Designing a nanobody against a bacterial carrier domain

How can a binder cover exposed hydrocarbon while accommodating the charges beside it? That is the problem posed by this site on a bacterial carrier domain-containing protein, where helices and loops mix nonpolar side chains with acids and a lysine. The structures described here are computed, and every gain, loss or tie is likewise an estimate, with nothing measured.

Target: MEMTDASRKVLNIFESVTSNTGLTGEMKLKEIIQDSLSLMKIIVAIENEFNIFLDDIDFIALYNLDIQGFIHYAKIR

Starting nanobody (VHH): QVQLVESGGGVVQPGRSLRLSCAASGSISSIIIMGWYRQAPGKQRELVASIAVSDGDTNYADSVKGRFTISRDNSKNTMYLQMNSLKPEDTAVYYCYAVVGHFRGGILTRVTRYWGQGTQVTVSS

Folding the sequences together gives this model.
């Protein structure tokens, strides 16, 4: 995964919400997120960080993405 | 169906404080997140703060960290935004919002968002 300021901010959010360190873009959401509320907390943190709203969220589809896939889903640059 | 009513806006001098309230009614048991956004004329909306209903976990925009505090009173189904050290750039219409969760088998599958009508905050000398 390309390490831009935006992708670093996304990784920091995932690490903070999941209490992990050293996360990479290749890590699967279903392997690092233990429950659906944590995923929503990540989404809210992302929305606040990038000042966006993620509408029409398919949570089951999101669980099957890696972090890099999530960045593309949310259209973060 | 969720209805949201904001209150507490007004005109204040720079450096002063205001407290906004958002009262939720209707099908409120499924609300999982409440929060605030703001919009000034001619500007893009800005997400300000949010709070998770289950554990009170909060999130803030960088522009308000350390000055604004979001909180919730479960007994009144009311969310608050305490705004301290107000600046002219905080001038905007403030809207509350709520996120309703939809679960299947205990798993969150979709969300629906609701927005209030807004309350004006003006910070001017």
């Amino acid at each position: 995964m390309e390490m831009t300021d935006a992708s670093r901010k996304v990784l920091n959010i995932f690490e903070s919400v999941t209490s992990n360190t050293g996360l990479t873009g290749e890590m699967k959401l279903k392997e690092i997120i233990q429950d659906s509320l944590s995923l929503m907390k990540i989404i809210v943190a992302i929305e606040n960080e990038f000042n966006i709203f993620l509408d029409d969220i398919d949570f089951i589809a999101l669980y099957n993405l890696d972090i890099q896939g999530f960045i593309h889903y949310a259209k973060i640059r | 169906q969720v209805q949201l009513v904001e209150s507490g806006g007004g005109v204040v001098q720079p450096g002063r404080s205001l407290r906004l309230s958002c009262a939720a009614s209707g099908s409120i048991s499924s609300i999982i997140i409440m929060g605030w956004y703001r919009q000034a004329p001619g500007k893009q909306r800005e997400l300000v703060a949010s709070i998770a209903v289950s554990d009170g976990d909060t999130n803030y925009a960088d522009s308000v960290k350390g000055r604004f505090t979001i909180s919730r009173d479960n007994s009144k189904n009311t969310m608050y935004l305490q705004m301290n050290s107000l600046k002219p750039e905080d001038t905007a219409v403030y809207y509350c919002y709520a996120v309703v969760g939809h679960f299947r088998g205990g798993i969150l599958t979709r969300v629906t968002r609701y927005w209030g009508q807004g309350t004006q905050v003006t910070v001017s000398s």

Residues are numbered sequentially along each chain, not by an antibody scheme. Each candidate is an edit of the parent, the best design so far.

1. V111A shortens the binder's CDR3 Val111, which rests on target Phe59. Is the edit predicted to be affinity-enhancing, affinity-reducing or affinity-neutral? Prediction: affinity-neutral, and the parent stays. Ala111 keeps Phe59 and adds packing and a backbone hydrogen bond with target Ile57, while binder Arg113 loses its bond to target Leu54. These changes may cancel.

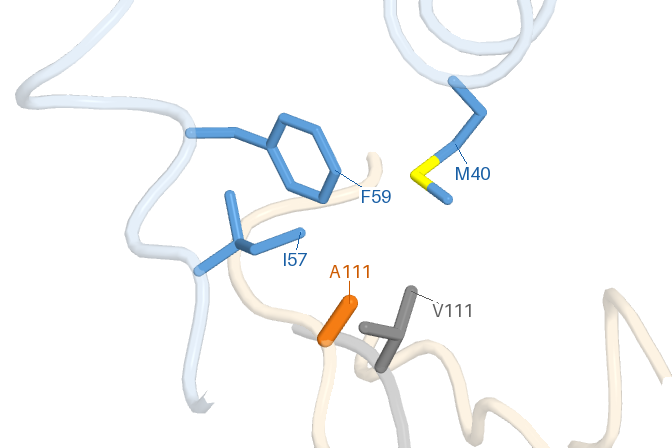
V111A beside target Met40, Ile57 and Phe59, with the old side chain gray, the new one orange and target residues blue. Dashes in these pictures mark polar contacts in a single prediction; only those that persist from model to model count as bonds in the text.

2. L108V trims the binder's CDR3 Leu108, which packs against target Ser36 and Phe59 and makes a backbone hydrogen bond to Ser36. Will the modelled binder engage the target more strongly? Prediction: no, less strongly, so the edit is dropped. Val108 retains those contacts and binder Val99 gains target Met40, leaving the loss unexplained.

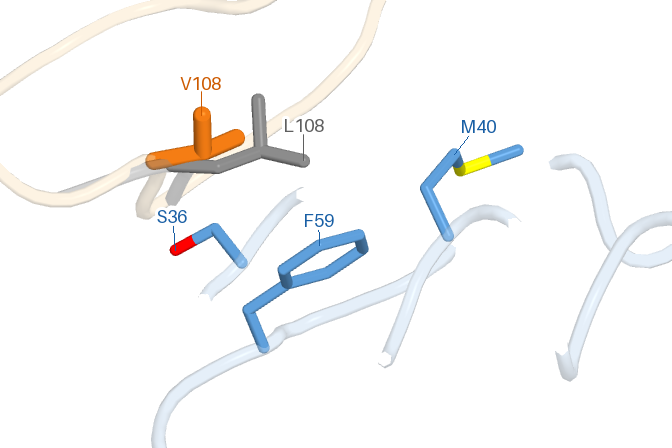
L108V with target Ser36, Met40 and Phe59.

3. R110Y replaces the binder's CDR3 Arg110, which only grazes target Ile57 and Phe59. In the model, does it tighten or loosen the complex? Prediction: it tightens the complex, and this candidate becomes the parent. Tyr110 merely brushes Phe59, though binder Ile32 gains target Leu37. An uncharged ring may suit these nonpolar neighbours, but its direct contacts explain little.

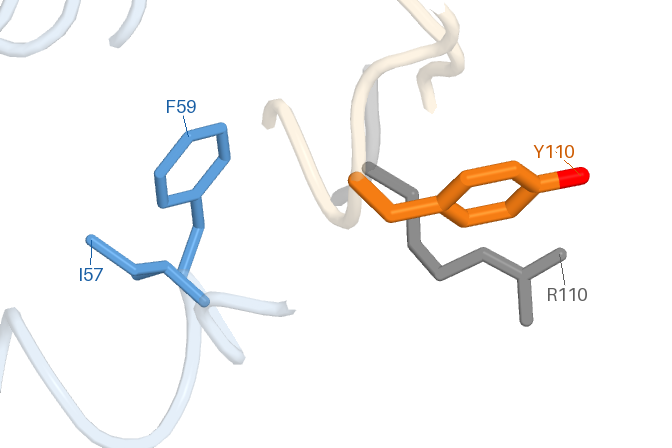
R110Y with target Ile57 and Phe59.

4. R113D reverses the charge of the binder's CDR3 Arg113, which forms a salt bridge with target Glu47, packs against Phe53 and hydrogen-bonds to the Leu54 backbone. Would the variant be expected to bind less well than the parent? Prediction: yes, far less well, and it is discarded. No reliable binding arrangement emerges. Aspartate probably forfeits both polar links and repels Glu47.

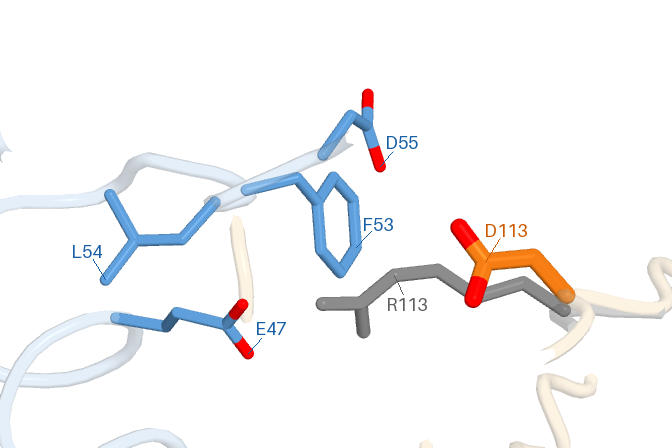
R113D laid onto the parent's pose, with target Glu47, Phe53, Leu54 and Asp55.

5. R113L makes the same arginine, partner to target Glu47, Phe53 and Leu54, nonpolar. How would you categorise its predicted effect on affinity? Prediction: sharply affinity-reducing, so Arg113 stays. Again the model cannot place the binder with confidence. Leucine brings no negative charge, which suggests that losing arginine's interactions is damaging even without repulsion.

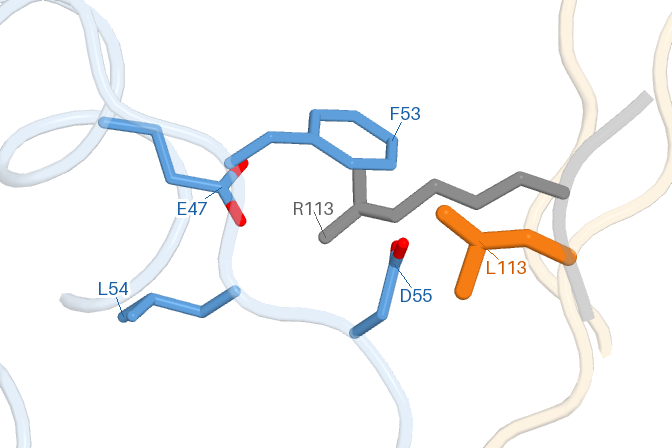
R113L with target Glu47, Phe53, Leu54 and Asp55.

6. L108V returns, now alongside binder Tyr110, with Leu108 still contacting target Ser36 and Phe59. Will it let the binder engage more strongly in the model? Prediction: no, much less strongly, and it is set aside. Val108 keeps both partners and binder Val111 gains target Ile57, but binder Ile32 and Tyr97 lose target Leu37 and Phe53, respectively. The smaller side chain may disturb packing beyond its own position.

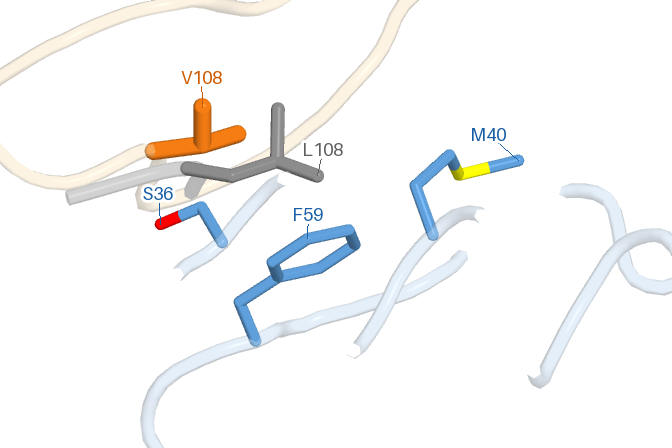
L108V in the Tyr110 parent, with target Ser36, Met40 and Phe59.

7. V99W enlarges the binder's CDR3 Val99, which scarcely reaches target Met40. Does the computed complex tighten or loosen? Prediction: it tightens, and Trp99 joins Tyr110 in the parent. The indole packs against target Met40 and Ile57, plausibly filling nonpolar space that valine leaves open. Other contacts are traded too, with binder Tyr37 taking over from Tyr97 on target Phe53 and Tyr110 reaching target Asp56.

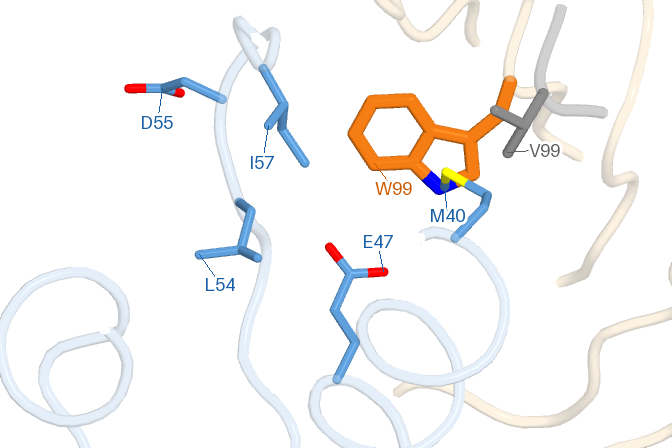
V99W with target Met40, Glu47, Leu54, Asp55 and Ile57.

8. I33S puts a small polar residue in place of the binder's CDR1 Ile33, which lies against target Met40 and Val44. Would this variant bind less well in the model? Prediction: yes, less well, so Ile33 remains. Ser33 makes no lasting target contact, and binder Ile32 also loses Met40. This helical surface probably needs a hydrocarbon cover that serine cannot supply.

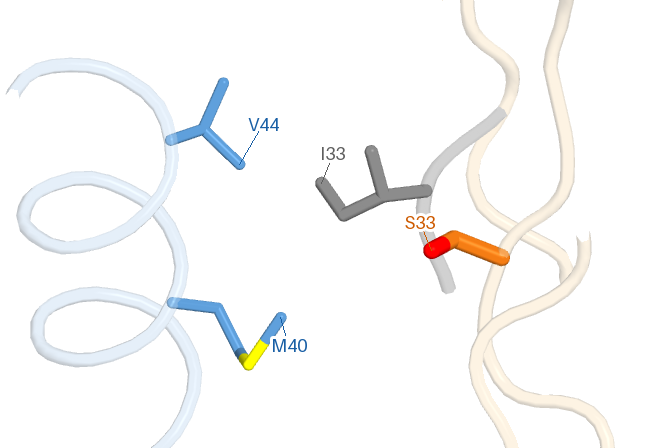
I33S with target Met40 and Val44.

9. S54L adds hydrocarbon at the binder's CDR2 Ser54, which lightly touches target Leu37. Which category of predicted affinity change fits? Prediction: affinity-neutral, leaving the parent unchanged. Leu54 also just skims Leu37, so the extra carbons apparently find little to bury.

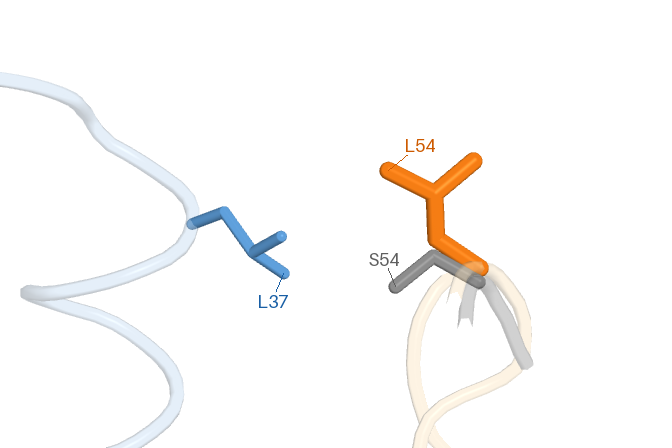
S54L with target Leu37.

10. S54Y offers a ring at that same serine, on the fringe of target Leu37. Will predicted engagement be stronger? Prediction: no, about as strong, and Ser54 stays. Tyr54 packs against target Leu37 and Lys41, while binder Asn59 loses target Asn48. The position seems tolerant, and added contact need not bring added benefit.

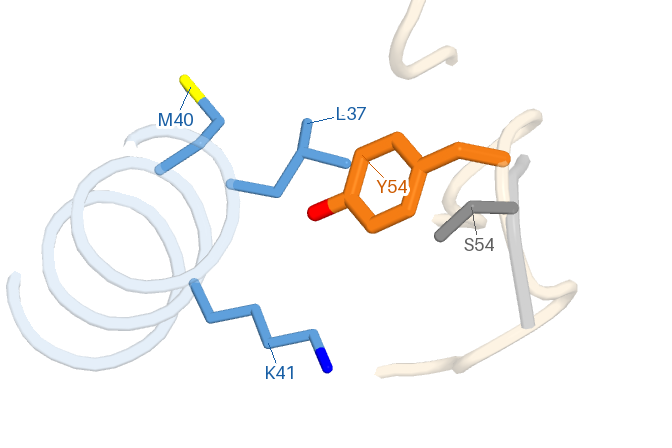
S54Y with target Leu37, Met40 and Lys41.

11. V111L lengthens binder Val111, which now packs against target Met40, Ile57 and Phe59 and shares a backbone hydrogen bond with Ile57. Does the modelled complex tighten or loosen? Prediction: it loosens, and the parent stands. Leu111 keeps all those interactions, although binder Arg113 loses a backbone hydrogen bond to target Asp56. Leucine's forked shape may fit awkwardly, but the contacts offer no clear cause.

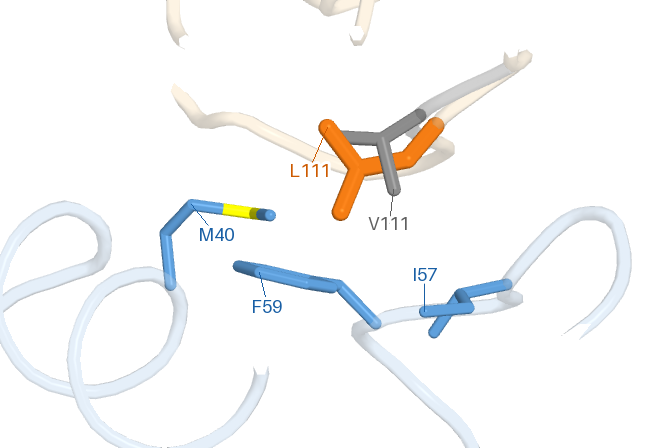
V111L with target Met40, Ile57 and Phe59.

12. S50D introduces an acid at the binder's CDR2 Ser50, which grazes target Val44. Would the variant be predicted to bind less well? Prediction: yes, by a large margin, and it is not kept. Asp50 hardly touches Val44 either, while binder Ile33 loses that residue and binder Leu47 loses packing on target Glu47 and its bond to Asn51. A carboxylate beside nonpolar surface probably sheds water without compensation.

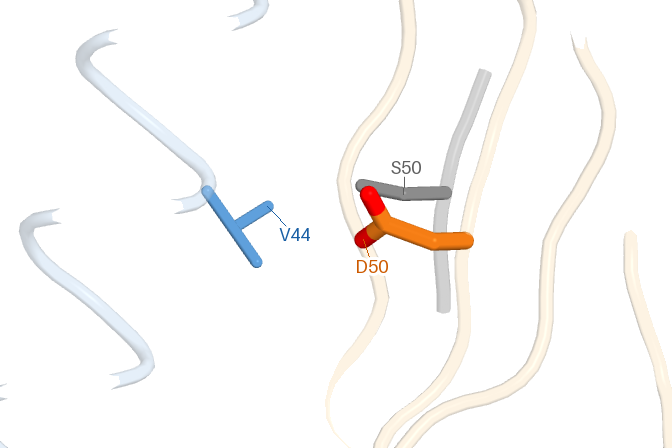
S50D with target Val44.

13. V111F places a ring at binder Val111, amid target Met40, Ile57 and Phe59. Is its computed effect affinity-enhancing, affinity-reducing or affinity-neutral? Prediction: affinity-enhancing, so Phe111 is carried forward. It packs against target Ser36, Met40 and Ile57, leaving Phe59 but keeping the Ile57 backbone bond, and binder Ile32 regains target Leu37. Given the alanine and leucine results, a flat ring's shape and reach seem to matter more than size alone.

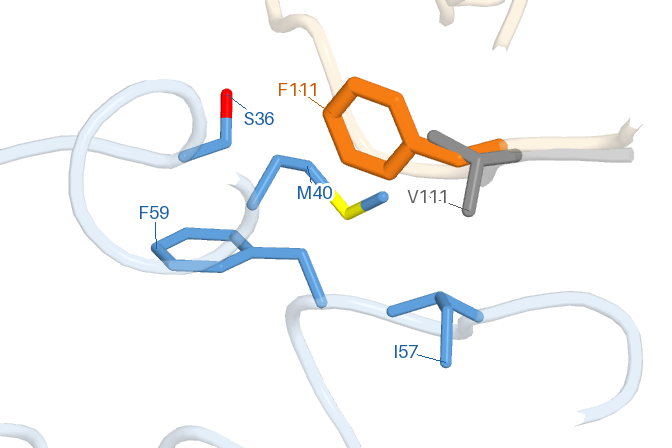
V111F with target Ser36, Met40, Ile57 and Phe59.

14. D55N neutralises the binder's CDR2 Asp55, which forms a salt bridge with target Lys41. Will the modelled binder engage more strongly? Prediction: no, far less strongly, and Asp55 is retained. Asn55 only brushes target Leu37, and binder framework residues Arg45 and Leu47 lose their backbone hydrogen bonds to target Asn51. Because asparagine is so similar in size, the missing charge is the likely cause.

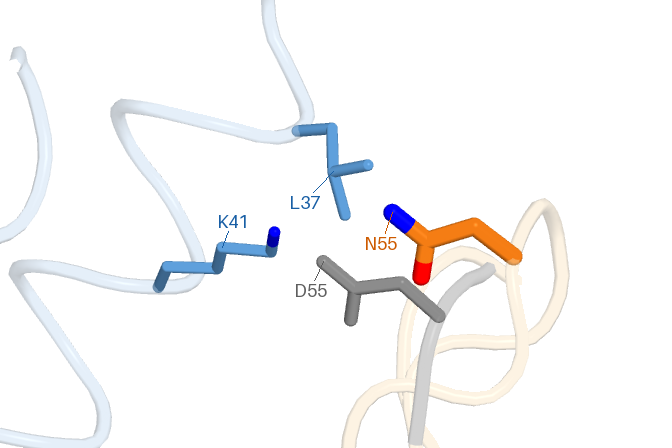
D55N with target Leu37 and Lys41.

15. Y110F removes the hydroxyl of binder Tyr110, which now hydrogen-bonds to target Asp56 and packs along Asp56, Ile57 and Asp58. Does this tighten or loosen the computed complex? Prediction: neither appreciably, so Tyr110 stays. Phe110 preserves the packing without the hydrogen bond, suggesting that the ring supplies most of the benefit.

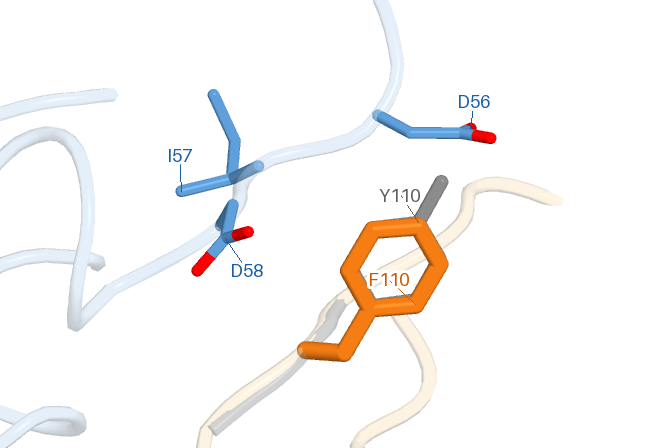
Y110F with target Asp56, Ile57 and Asp58.

16. R113V substitutes a short, branched side chain for binder Arg113, still paired with target Glu47 and the Leu54 backbone. Would you expect weaker binding than the parent's? Prediction: yes, much weaker, and the edit is rejected. Val113 rests on target Asp55 and makes neither polar link. As with aspartate and leucine, the likely deficit is arginine's long, positively charged hydrogen-bond donor.

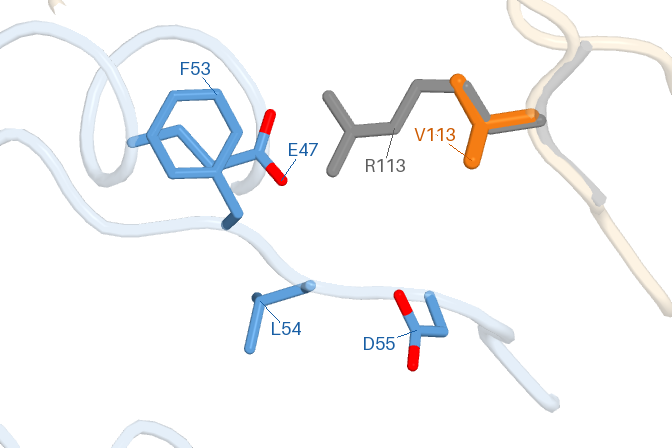
R113V with target Glu47, Phe53, Leu54 and Asp55.

17. I33T keeps the branching of binder Ile33, which covers target Met40 and Val44, but shortens it and adds a hydroxyl. How should its predicted affinity effect be categorised? Prediction: strongly affinity-reducing, so the parent holds. The binder shifts on the target, Thr33 only skims target Leu37 and Met40, and binder Ile32 loses both. Together with serine, this points to a need for nonpolar bulk.

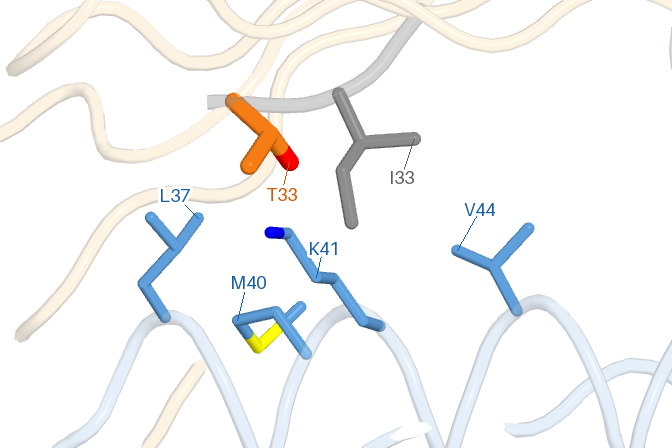
I33T with target Leu37, Met40, Lys41 and Val44.

18. L108I moves the branch in binder Leu108, which now packs against target Leu37 and makes a backbone hydrogen bond to Ser36. Will engagement be stronger in the model? Prediction: no, about as strong, and Leu108 stays. Ile108 has only slight contact with Ser36, so the contacts do not explain the tie. Isoleucine may preserve volume that valine lacks, although the two are tested in different parents.

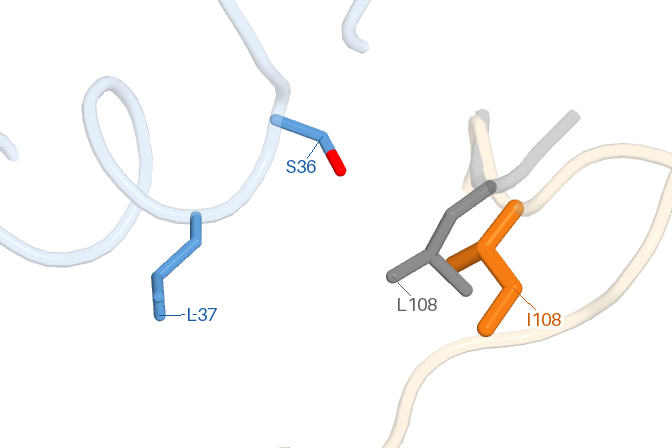
L108I with target Ser36 and Leu37.

The best design overall is R110Y/V99W/V111F. It is predicted to bind far better than the starting nanobody, with a confidently modelled interface.

Final sequence: QVQLVESGGGVVQPGRSLRLSCAASGSISSIIIMGWYRQAPGKQRELVASIAVSDGDTNYADSVKGRFTISRDNSKNTMYLQMNSLKPEDTAVYYCYAWVGHFRGGILTYFTRYWGQGTQVTVSS

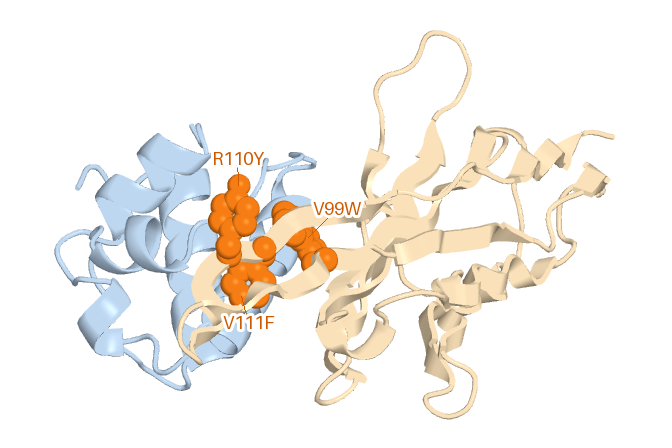
The whole final complex, with the target pale blue, the binder pale orange and side chains that differ from the start as orange spheres.

What, then, does this target want? The predictions favor aromatic CDR3 side chains: Trp99 and Phe111 against target Met40 and Ile57, and tyrosine or phenylalanine at binder position 110 along the target's Asp56 to Asp58 loop. They also favor nonpolar Ile33 over target Met40 and Val44, leucine or isoleucine at binder position 108, and two charge pairs, binder Arg113 with target Glu47 and binder Asp55 with target Lys41. Framework contacts with target Asn51 and Phe53 complete the modelled interface, though no edit tests them directly.

On the binder, the predictions argue against removing either of those charges, making position 33 small and polar, putting an acid at 50, or using valine at 108 or leucine at 111. Position 54 accepts larger side chains, with no computed gain.